# Designing a minibinder against an ESAT-6-like protein

The target is a bacterial ESAT-6-like protein.

Target sequence: MKLTIDTVAVESISTTVEELIEQYKSQYQKVYESATNMSTYWDGDAKKTYVEKVEAFKTDFQNMVEVLVNYTIKLKAIAKRYNEAETNAKSIADKMSGIK

Starting binder sequence: GKEEKLEKYVREALEMLEIPLKIMKAIMKLEPGEVADEAKKLLKALTKLIDGFDDDDDDDDDEEDADDDFAEFARLAKSQVKRMKAIKKQIKSQ

Predicted starting complex, target first:
């Protein structure tokens, strides 16, 4: 079975993931700001209730960013593992070129 | 108006949740099999959630499996949709 993992492709995916996380954060900030600006429709307990809903949404957004960052860490670890495995396979192939 | 702007931003943010699933599919190229299968399930579920956000008659009865590596992502995506629907309802009730 031939190794088909390309370290350049893995690095490109890692870069794309980081860019996508930043785009996601930017878009969510627009949602949060828009929702927060609409809090002026309410006073008293209704305003308190609305603000609590918006802050709960912000908390879910922050938690999702954390999940995405953890996947980025996993992706980089996987890429490092494949890069090390490819380097090791190349070294073995070089040493065994006379056998095959 | 302002409500339409918020609704547009919410839809765009929900569509951005496909980004984590694209990330998981990219991992598929490195660790095919179980990760690829879970990423496909999550992408399908997320697409259904996005479609149901715009549809008032959406009865979401999809079951989330809580015992895989991506259970927290699925739970958070579903929670974000529900919270935004609740915010929209309160704005409309004004």
């Amino acid at each position: 079975m031939k190794l088909t993992i390309d370290t350049v492709a893995v690095e490109s995916i890692s870069t794309t993931v980081e860019e996508l996380i930043e785009q996601y954060k930017s878009q969510y900030q627009k949602v949060y700001e828009s929702a927060t600006n609409m809090s002026t429709y309410w006073d008293g307990d209704a305003k308190k209730t609305y603000v609590e809903k918006v802050e709960a949404f912000k908390t879910d957004f922050q938690n999702m960013v954390e999940v995405l960052v953890n996947y980025t860490i996993k992706l980089k670890a996987i890429a490092k593992r494949y890069n090390e495995a490819e380097t090791n396979a190349k070294s073995i192939a070089d040493k065994m070129s006379g056998i095959k | 108006g302002k409500e339409e702007k918020l609704e547009k931003y919410v839809r765009e943010a929900l569509e951005m949740l496909e980004i984590p699933l694209k990330i998981m599919k990219a991992i598929m190229k490195l660790e095919p099999g179980e990760v690829a299968d879970e990423a496909k399930k999550l992408l399908k579920a997320l697409t259904k959630l996005i479609d149901g956000f715009d549809d008032d008659d959406d009865d979401d009865d999809d079951e989330e499996d809580a015992d895989d590596d991506f259970a927290e992502f699925a739970r958070l995506a579903k929670s974000q949709v529900k919270r935004m629907k609740a915010i929209k309802k309160q704005i409309k009730s004004q």

All structures here, and all verdicts on whether a change strengthens, weakens or maintains binding, are computed rather than measured.

## Round 1

The binder's first helix gets methionine in place of Ile23 and valine in place of Ile27. Ile23 rests against target Val17 and Leu68, while Ile27 has no consistent partner.

Predicted binding is reduced, so the starting design stays. The variant cannot be placed reliably on the target. Flexible methionine may fit that hydrophobic patch less well, but neither replacement is tested alone.

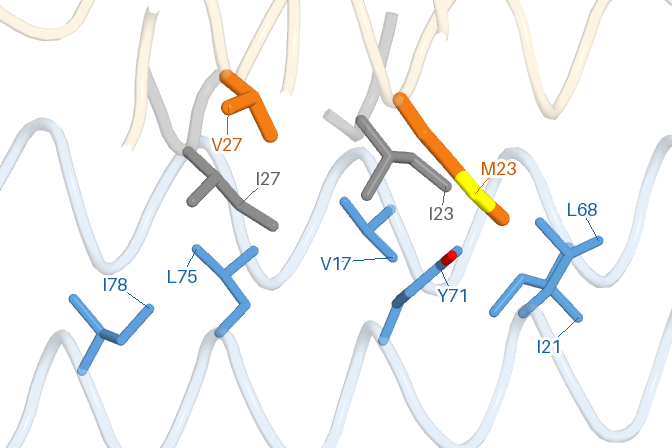
Methionine in place of Ile23 and valine in place of Ile27, overlaid on the earlier pose near target Val17, Leu68 and Tyr71, with old side chains gray, new ones orange and target residues blue. These views use one predicted model apiece and draw its polar contacts as dashes; the description keeps to bonds found in a majority of the models.

## Round 2

Next is glycine in place of Pro20, a first-helix residue with no lasting target contact.

This variant is expected to be a much stronger binder and becomes the best design so far. Gly20 only grazes target Tyr24, but packing shifts elsewhere: binder Ile23, Leu76 and Ile87 now reach target Ile21, Val67 and Phe57, respectively. Proline interrupts helical hydrogen bonding, so removing it probably lets the helix settle better.

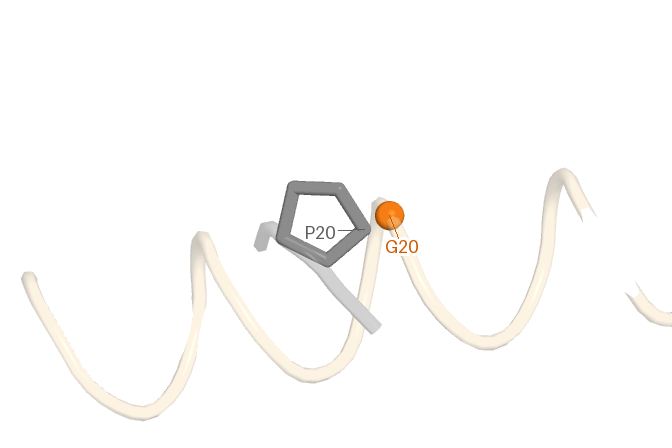
Glycine in place of Pro20, with the old binder overlaid on the new pose and no target residue near enough to draw.

## Round 3

Aspartate in place of Glu12 shortens a first-helix residue that touches target Lys30 and Val31, hydrogen-bonds to Ser34 and makes a backbone hydrogen bond with Gln27.

Predicted binding is essentially unchanged, and Glu12 stays. Aspartate keeps everything except the contact with target Lys30, which therefore seems dispensable.

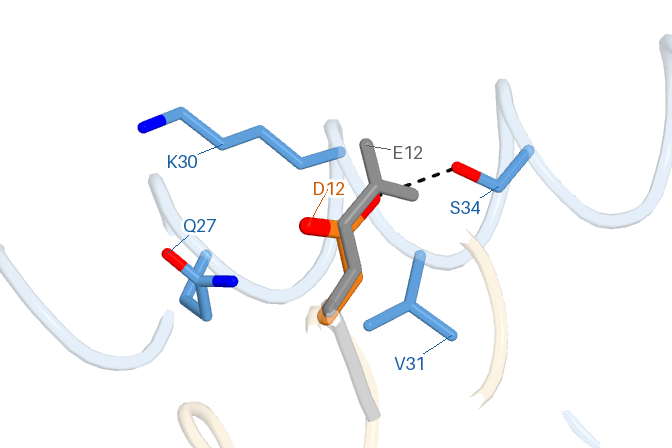
Aspartate in place of Glu12, beside target Gln27, Lys30, Val31 and Ser34.

## Round 4

The first helix receives tryptophan in place of Lys22, which lies against target Leu20.

A much weaker binder is expected, and the replacement is dropped. No dependable bound arrangement emerges. Possibly the rigid indole cannot fit where lysine's slender chain does.

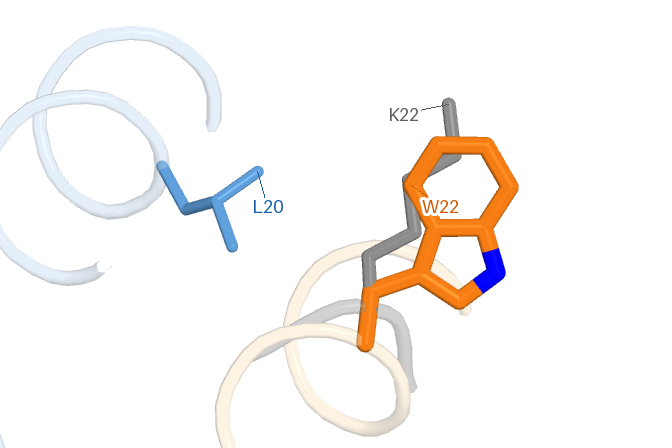
Tryptophan in place of Lys22, beside target Leu20.

## Round 5

Isoleucine in place of Ala13 enlarges a first-helix residue that just brushes target Val31.

Predicted binding falls sharply, so alanine stays. Ile13 does pack against Val31, but binder Met16 loses that same partner, and binder Leu76 and Ile87 lose target Val67 and Phe57. The added bulk may wedge the surfaces apart.

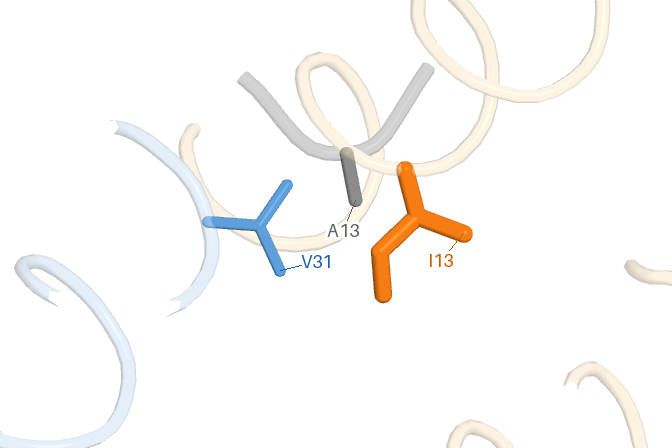
Isoleucine in place of Ala13, next to target Val31.

## Round 6

This round combines valine in place of Leu30 with tyrosine in place of Ile87. Leu30, on the first helix, touches target Val10, Ile13 and Leu75. Ile87, on the third, touches target Tyr50, Lys53, Val54 and Phe57.

Predicted binding is greatly reduced, and neither is kept. The binder shifts: Val30 misses target Val10, Tyr87 lies against target Trp42 and Tyr50, and binder Phe73 leaves target Met64 and Leu68. Either size change could have upset the fit.

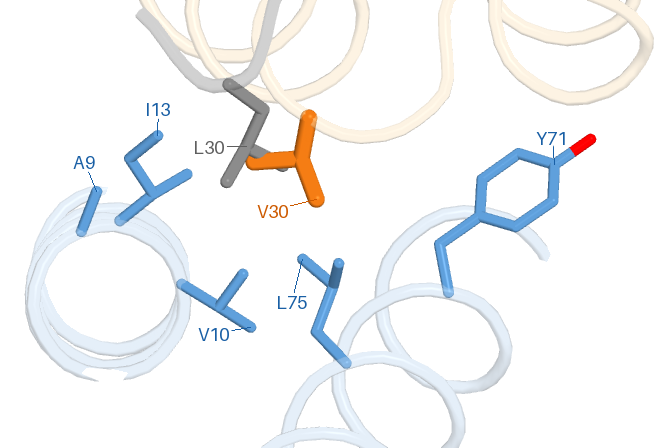
Valine in place of Leu30, near target Val10, Ile13 and Leu75.

## Round 7

Alanine in place of Lys5 trims a first-helix side chain resting on target Met38 and Tyr41.

The variant is expected to bind about equally well and is not adopted. Ala5 still touches Met38, suggesting that lysine's charge and its reach to Tyr41 add little.

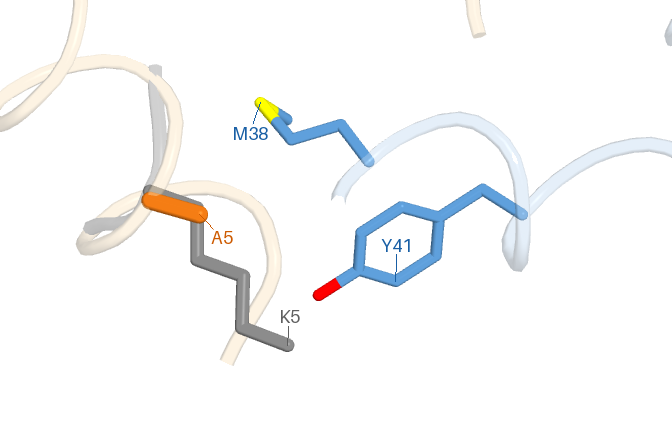
Alanine in place of Lys5, with target Met38 and Tyr41.

## Round 8

The third helix gets valine in place of Arg83, which contacts target Ala56 and Phe57 and forms a salt bridge with Asp60.

This is expected to be a far weaker binder, so arginine stays. Val83 touches only target Lys53, and binder Gln80 loses its hydrogen bond to target Tyr24. Losing the salt bridge probably hurts, perhaps compounded by valine's short, branched shape.

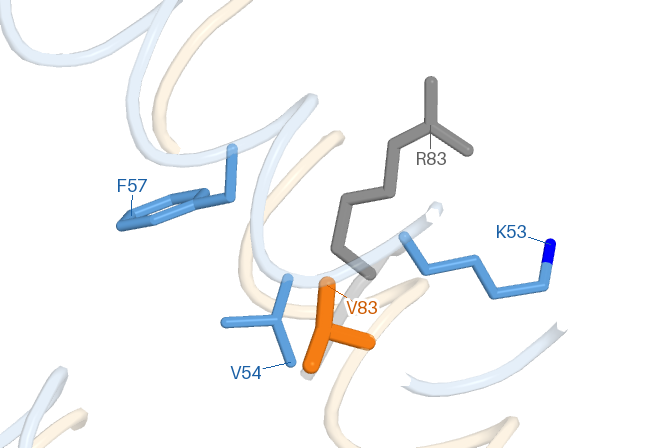
Valine in place of Arg83, with the old binder overlaid on the new pose near target Lys53, Val54 and Phe57.

## Round 9

Arginine in place of Glu15 comes with leucine in place of Gln80. Glu15, on the first helix, touches target Gln27. Gln80, on the third, hydrogen-bonds to target Tyr24 and lies against Phe57.

Predicted binding drops steeply, and both are discarded. The modelled complex is too uncertain to read. Leucine cannot make glutamine's side-chain hydrogen bond, but the charge reversal at binder position 15 could also be responsible.

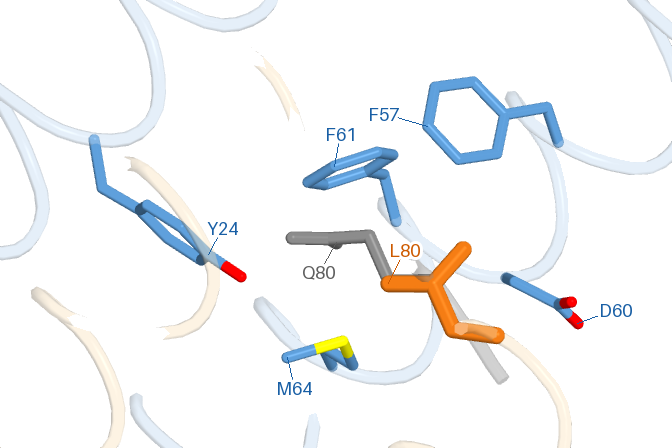
Leucine in place of Gln80, near target Tyr24, Phe57 and Met64.

## Round 10

The replacement is isoleucine in place of Phe73, whose ring extends from the third helix onto target Met64 and Leu68.

A much weaker binder is predicted, so phenylalanine remains. There is no trustworthy arrangement to inspect, but since both residues are hydrophobic, the ring's reach and shape probably matter.

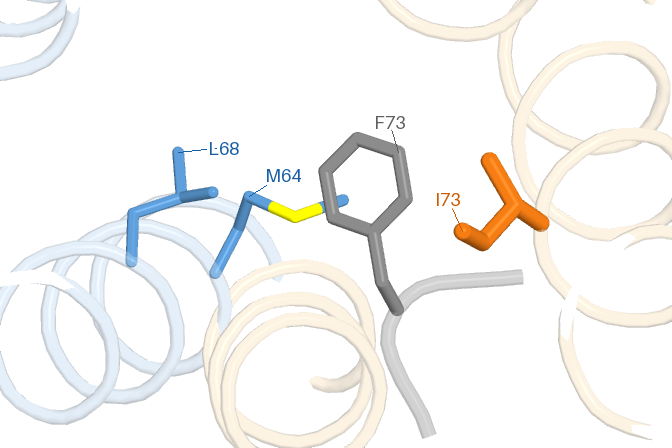
Isoleucine in place of Phe73, overlaid on the earlier pose beside target Met64 and Leu68.

## Round 11

Late in the third helix comes threonine in place of Gln90. The glutamine touches target Trp42 and Tyr50 and hydrogen-bonds to Lys53 and the backbone of Ala46.

Predicted binding holds roughly steady, and Gln90 stays. Threonine keeps only the Trp42 contact. Hydrogen bonds at the interface's edge may be worth little because water can substitute for them.

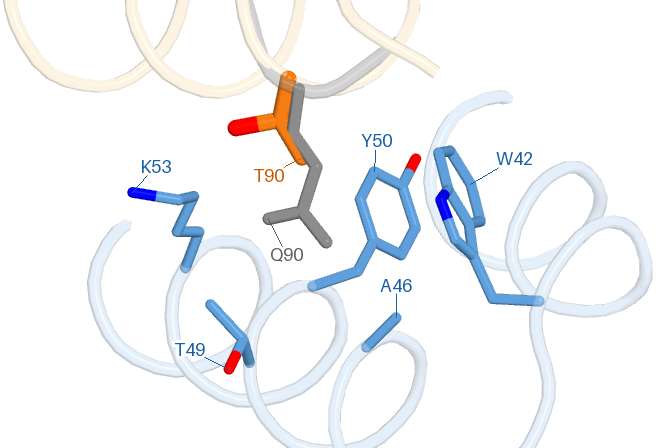
Threonine in place of Gln90, near target Trp42, Ala46, Tyr50 and Lys53.

## Round 12

Proline in place of Asp69 alters a third-helix residue that only skims target Tyr71.

Little changes in predicted binding, and the replacement is not carried forward. Pro69 has no persistent target contact. Its location early in the helix may explain why proline is tolerated.

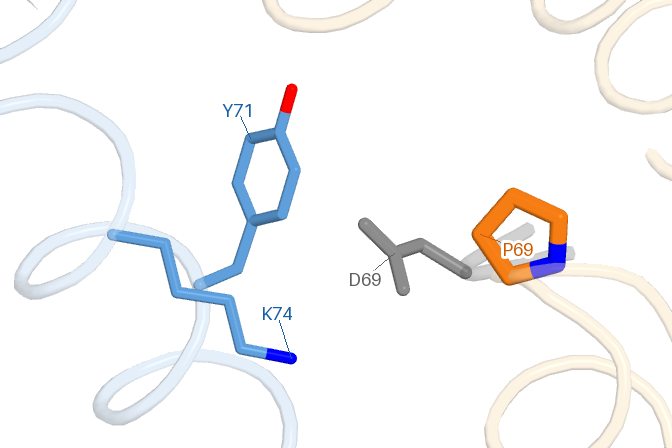
Proline in place of Asp69, near target Tyr71 and Lys74.

## Round 13

Phenylalanine in place of Tyr9 removes the hydroxyl from a first-helix ring lying on target Val31, Ala35 and Met38.

Predicted binding is about the same, so tyrosine stays. Phe9 keeps those partners and adds target Ser34, suggesting that the ring does the work.

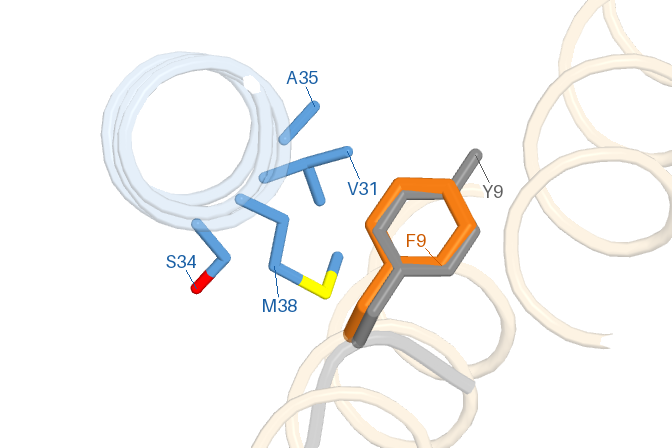
Phenylalanine in place of Tyr9, against target Val31, Ser34, Ala35 and Met38.

## Round 14

Now comes tyrosine in place of Glu12, the first-helix residue facing target Gln27, Lys30, Val31 and Ser34.

A comparable binder is expected, and glutamate again remains. Tyr12 keeps the same neighbors but trades the Ser34 hydrogen bond for packing. Together with round 3, this suggests that neither charge nor size is critical here.

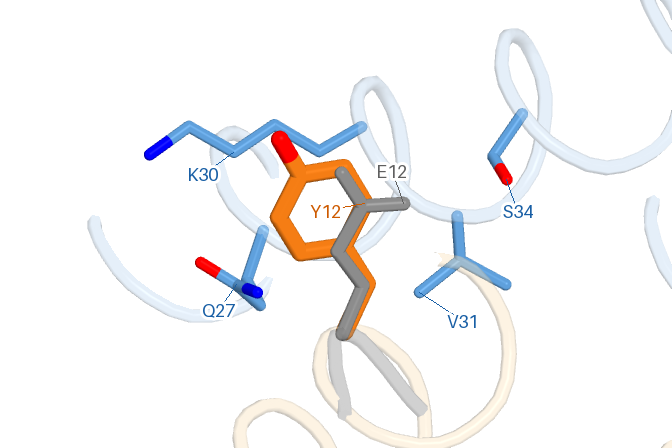
Tyrosine in place of Glu12, beside target Gln27, Lys30, Val31 and Ser34.

## Round 15

This round tries methionine in place of Arg83, the third-helix partner of target Ala56, Phe57 and Asp60.

Predicted binding is reduced, and arginine is retained. Met83 keeps Phe57 but cannot form the salt bridge, and neighboring binder Met84 and Ile87 lose some packing. The penalty is milder than with valine, so length probably helps, while arginine supplies both length and charge.

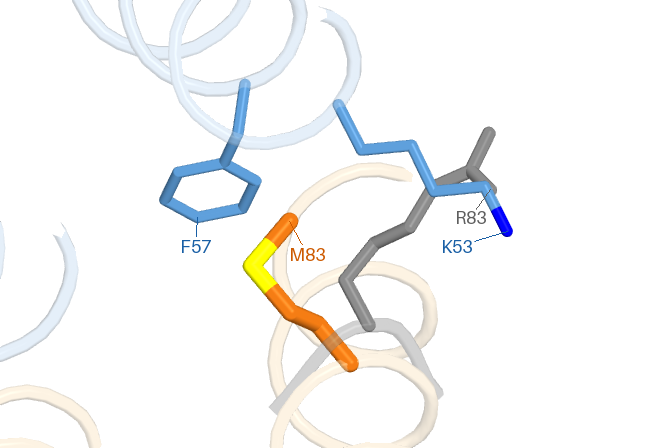
Methionine in place of Arg83, with the old binder overlaid on the new pose near target Lys53 and Phe57.

## Round 16

Methionine in place of Ile27 is paired with leucine in place of Glu31. In the best design so far, Ile27 touches target Tyr71, while Glu31, in the loop after the first helix, has no regular partner.

Predicted binding is improved, and both replacements carry forward. Met27 still touches Tyr71, and Leu31 makes no stable contact. Elsewhere, binder Leu30, Phe73 and Gln80 gain target Ala9, Tyr24 and Met64, respectively, though some other contacts lapse. Subtle repacking may explain the gain, which cannot be assigned to either replacement alone.

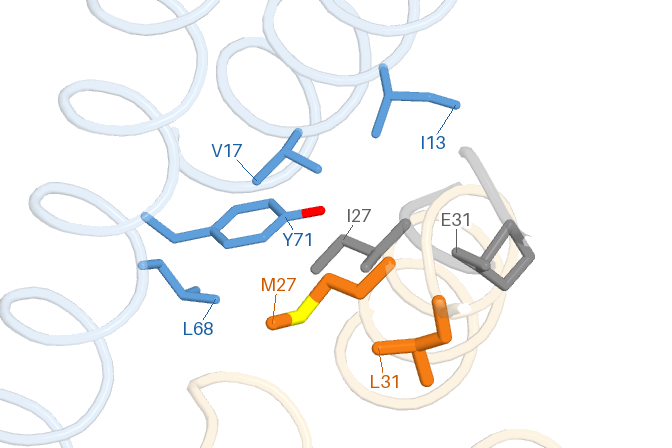
Methionine in place of Ile27 and leucine in place of Glu31, with target Ile13, Val17, Leu68 and Tyr71.

## Round 17

The same loop receives aspartate in place of Pro32, which lightly brushes target Met1.

The result is expected to be a stronger binder, and it is kept. Asp32 has no consistent target partner. Binder Lys5 regains target Tyr41, while binder Gln90 loses target Trp42. These contacts do not explain the improvement, though altered loop geometry might.

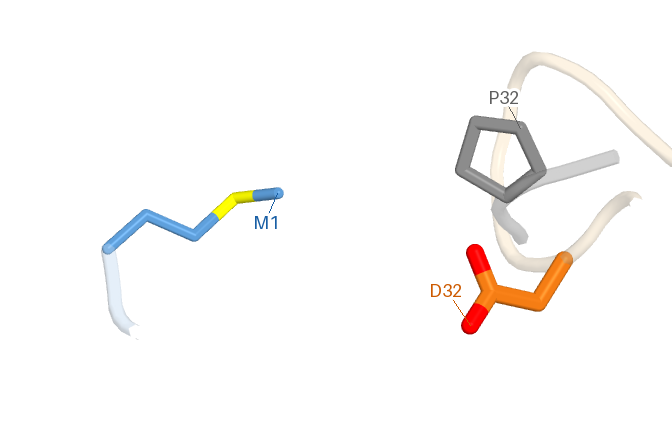
Aspartate in place of Pro32, near target Met1.

## The final design and what the target wants

The overall best design carries glycine in place of Pro20, methionine in place of Ile27, leucine in place of Glu31 and aspartate in place of Pro32. It is expected to be a much stronger binder than the start.

Final binder sequence: GKEEKLEKYVREALEMLEIGLKIMKAMMKLLDGEVADEAKKLLKALTKLIDGFDDDDDDDDDEEDADDDFAEFARLAKSQVKRMKAIKKQIKSQ

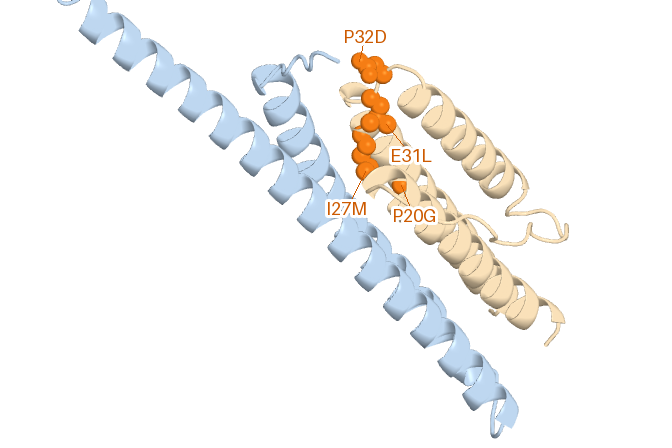
The final complex, with the target pale blue, the binder pale orange and side chains that differ from the start as orange spheres.

The predictions favor a binder whose first and third helices cover a long, largely hydrophobic target face. Binder Tyr9, Met16, Ile19, Ile23, Leu30, Phe73, Leu76, Ile87 and Ile91 supply much of the packing, though most are not tested individually. Shape appears to matter: the binder does better with phenylalanine at 73, small alanine at 13 and slender lysine at 22, while either tyrosine or phenylalanine serves at 9.

Among polar contacts, the best-supported preference is a long, positive side chain at binder position 83, opposite target Asp60. Binder Gln80, hydrogen-bonded to target Tyr24, also looks worth keeping, on less direct evidence. Binder positions 5, 12, 69 and 90 tolerate the replacements tried.

The predictions also favor glycine at binder position 20 and aspartate at 32 over proline, along with the Met27 and Leu31 pair, although these mostly touch the target little. They disfavor extra bulk at 13 or 22, losing the ring at 73 and removing the charge at 83.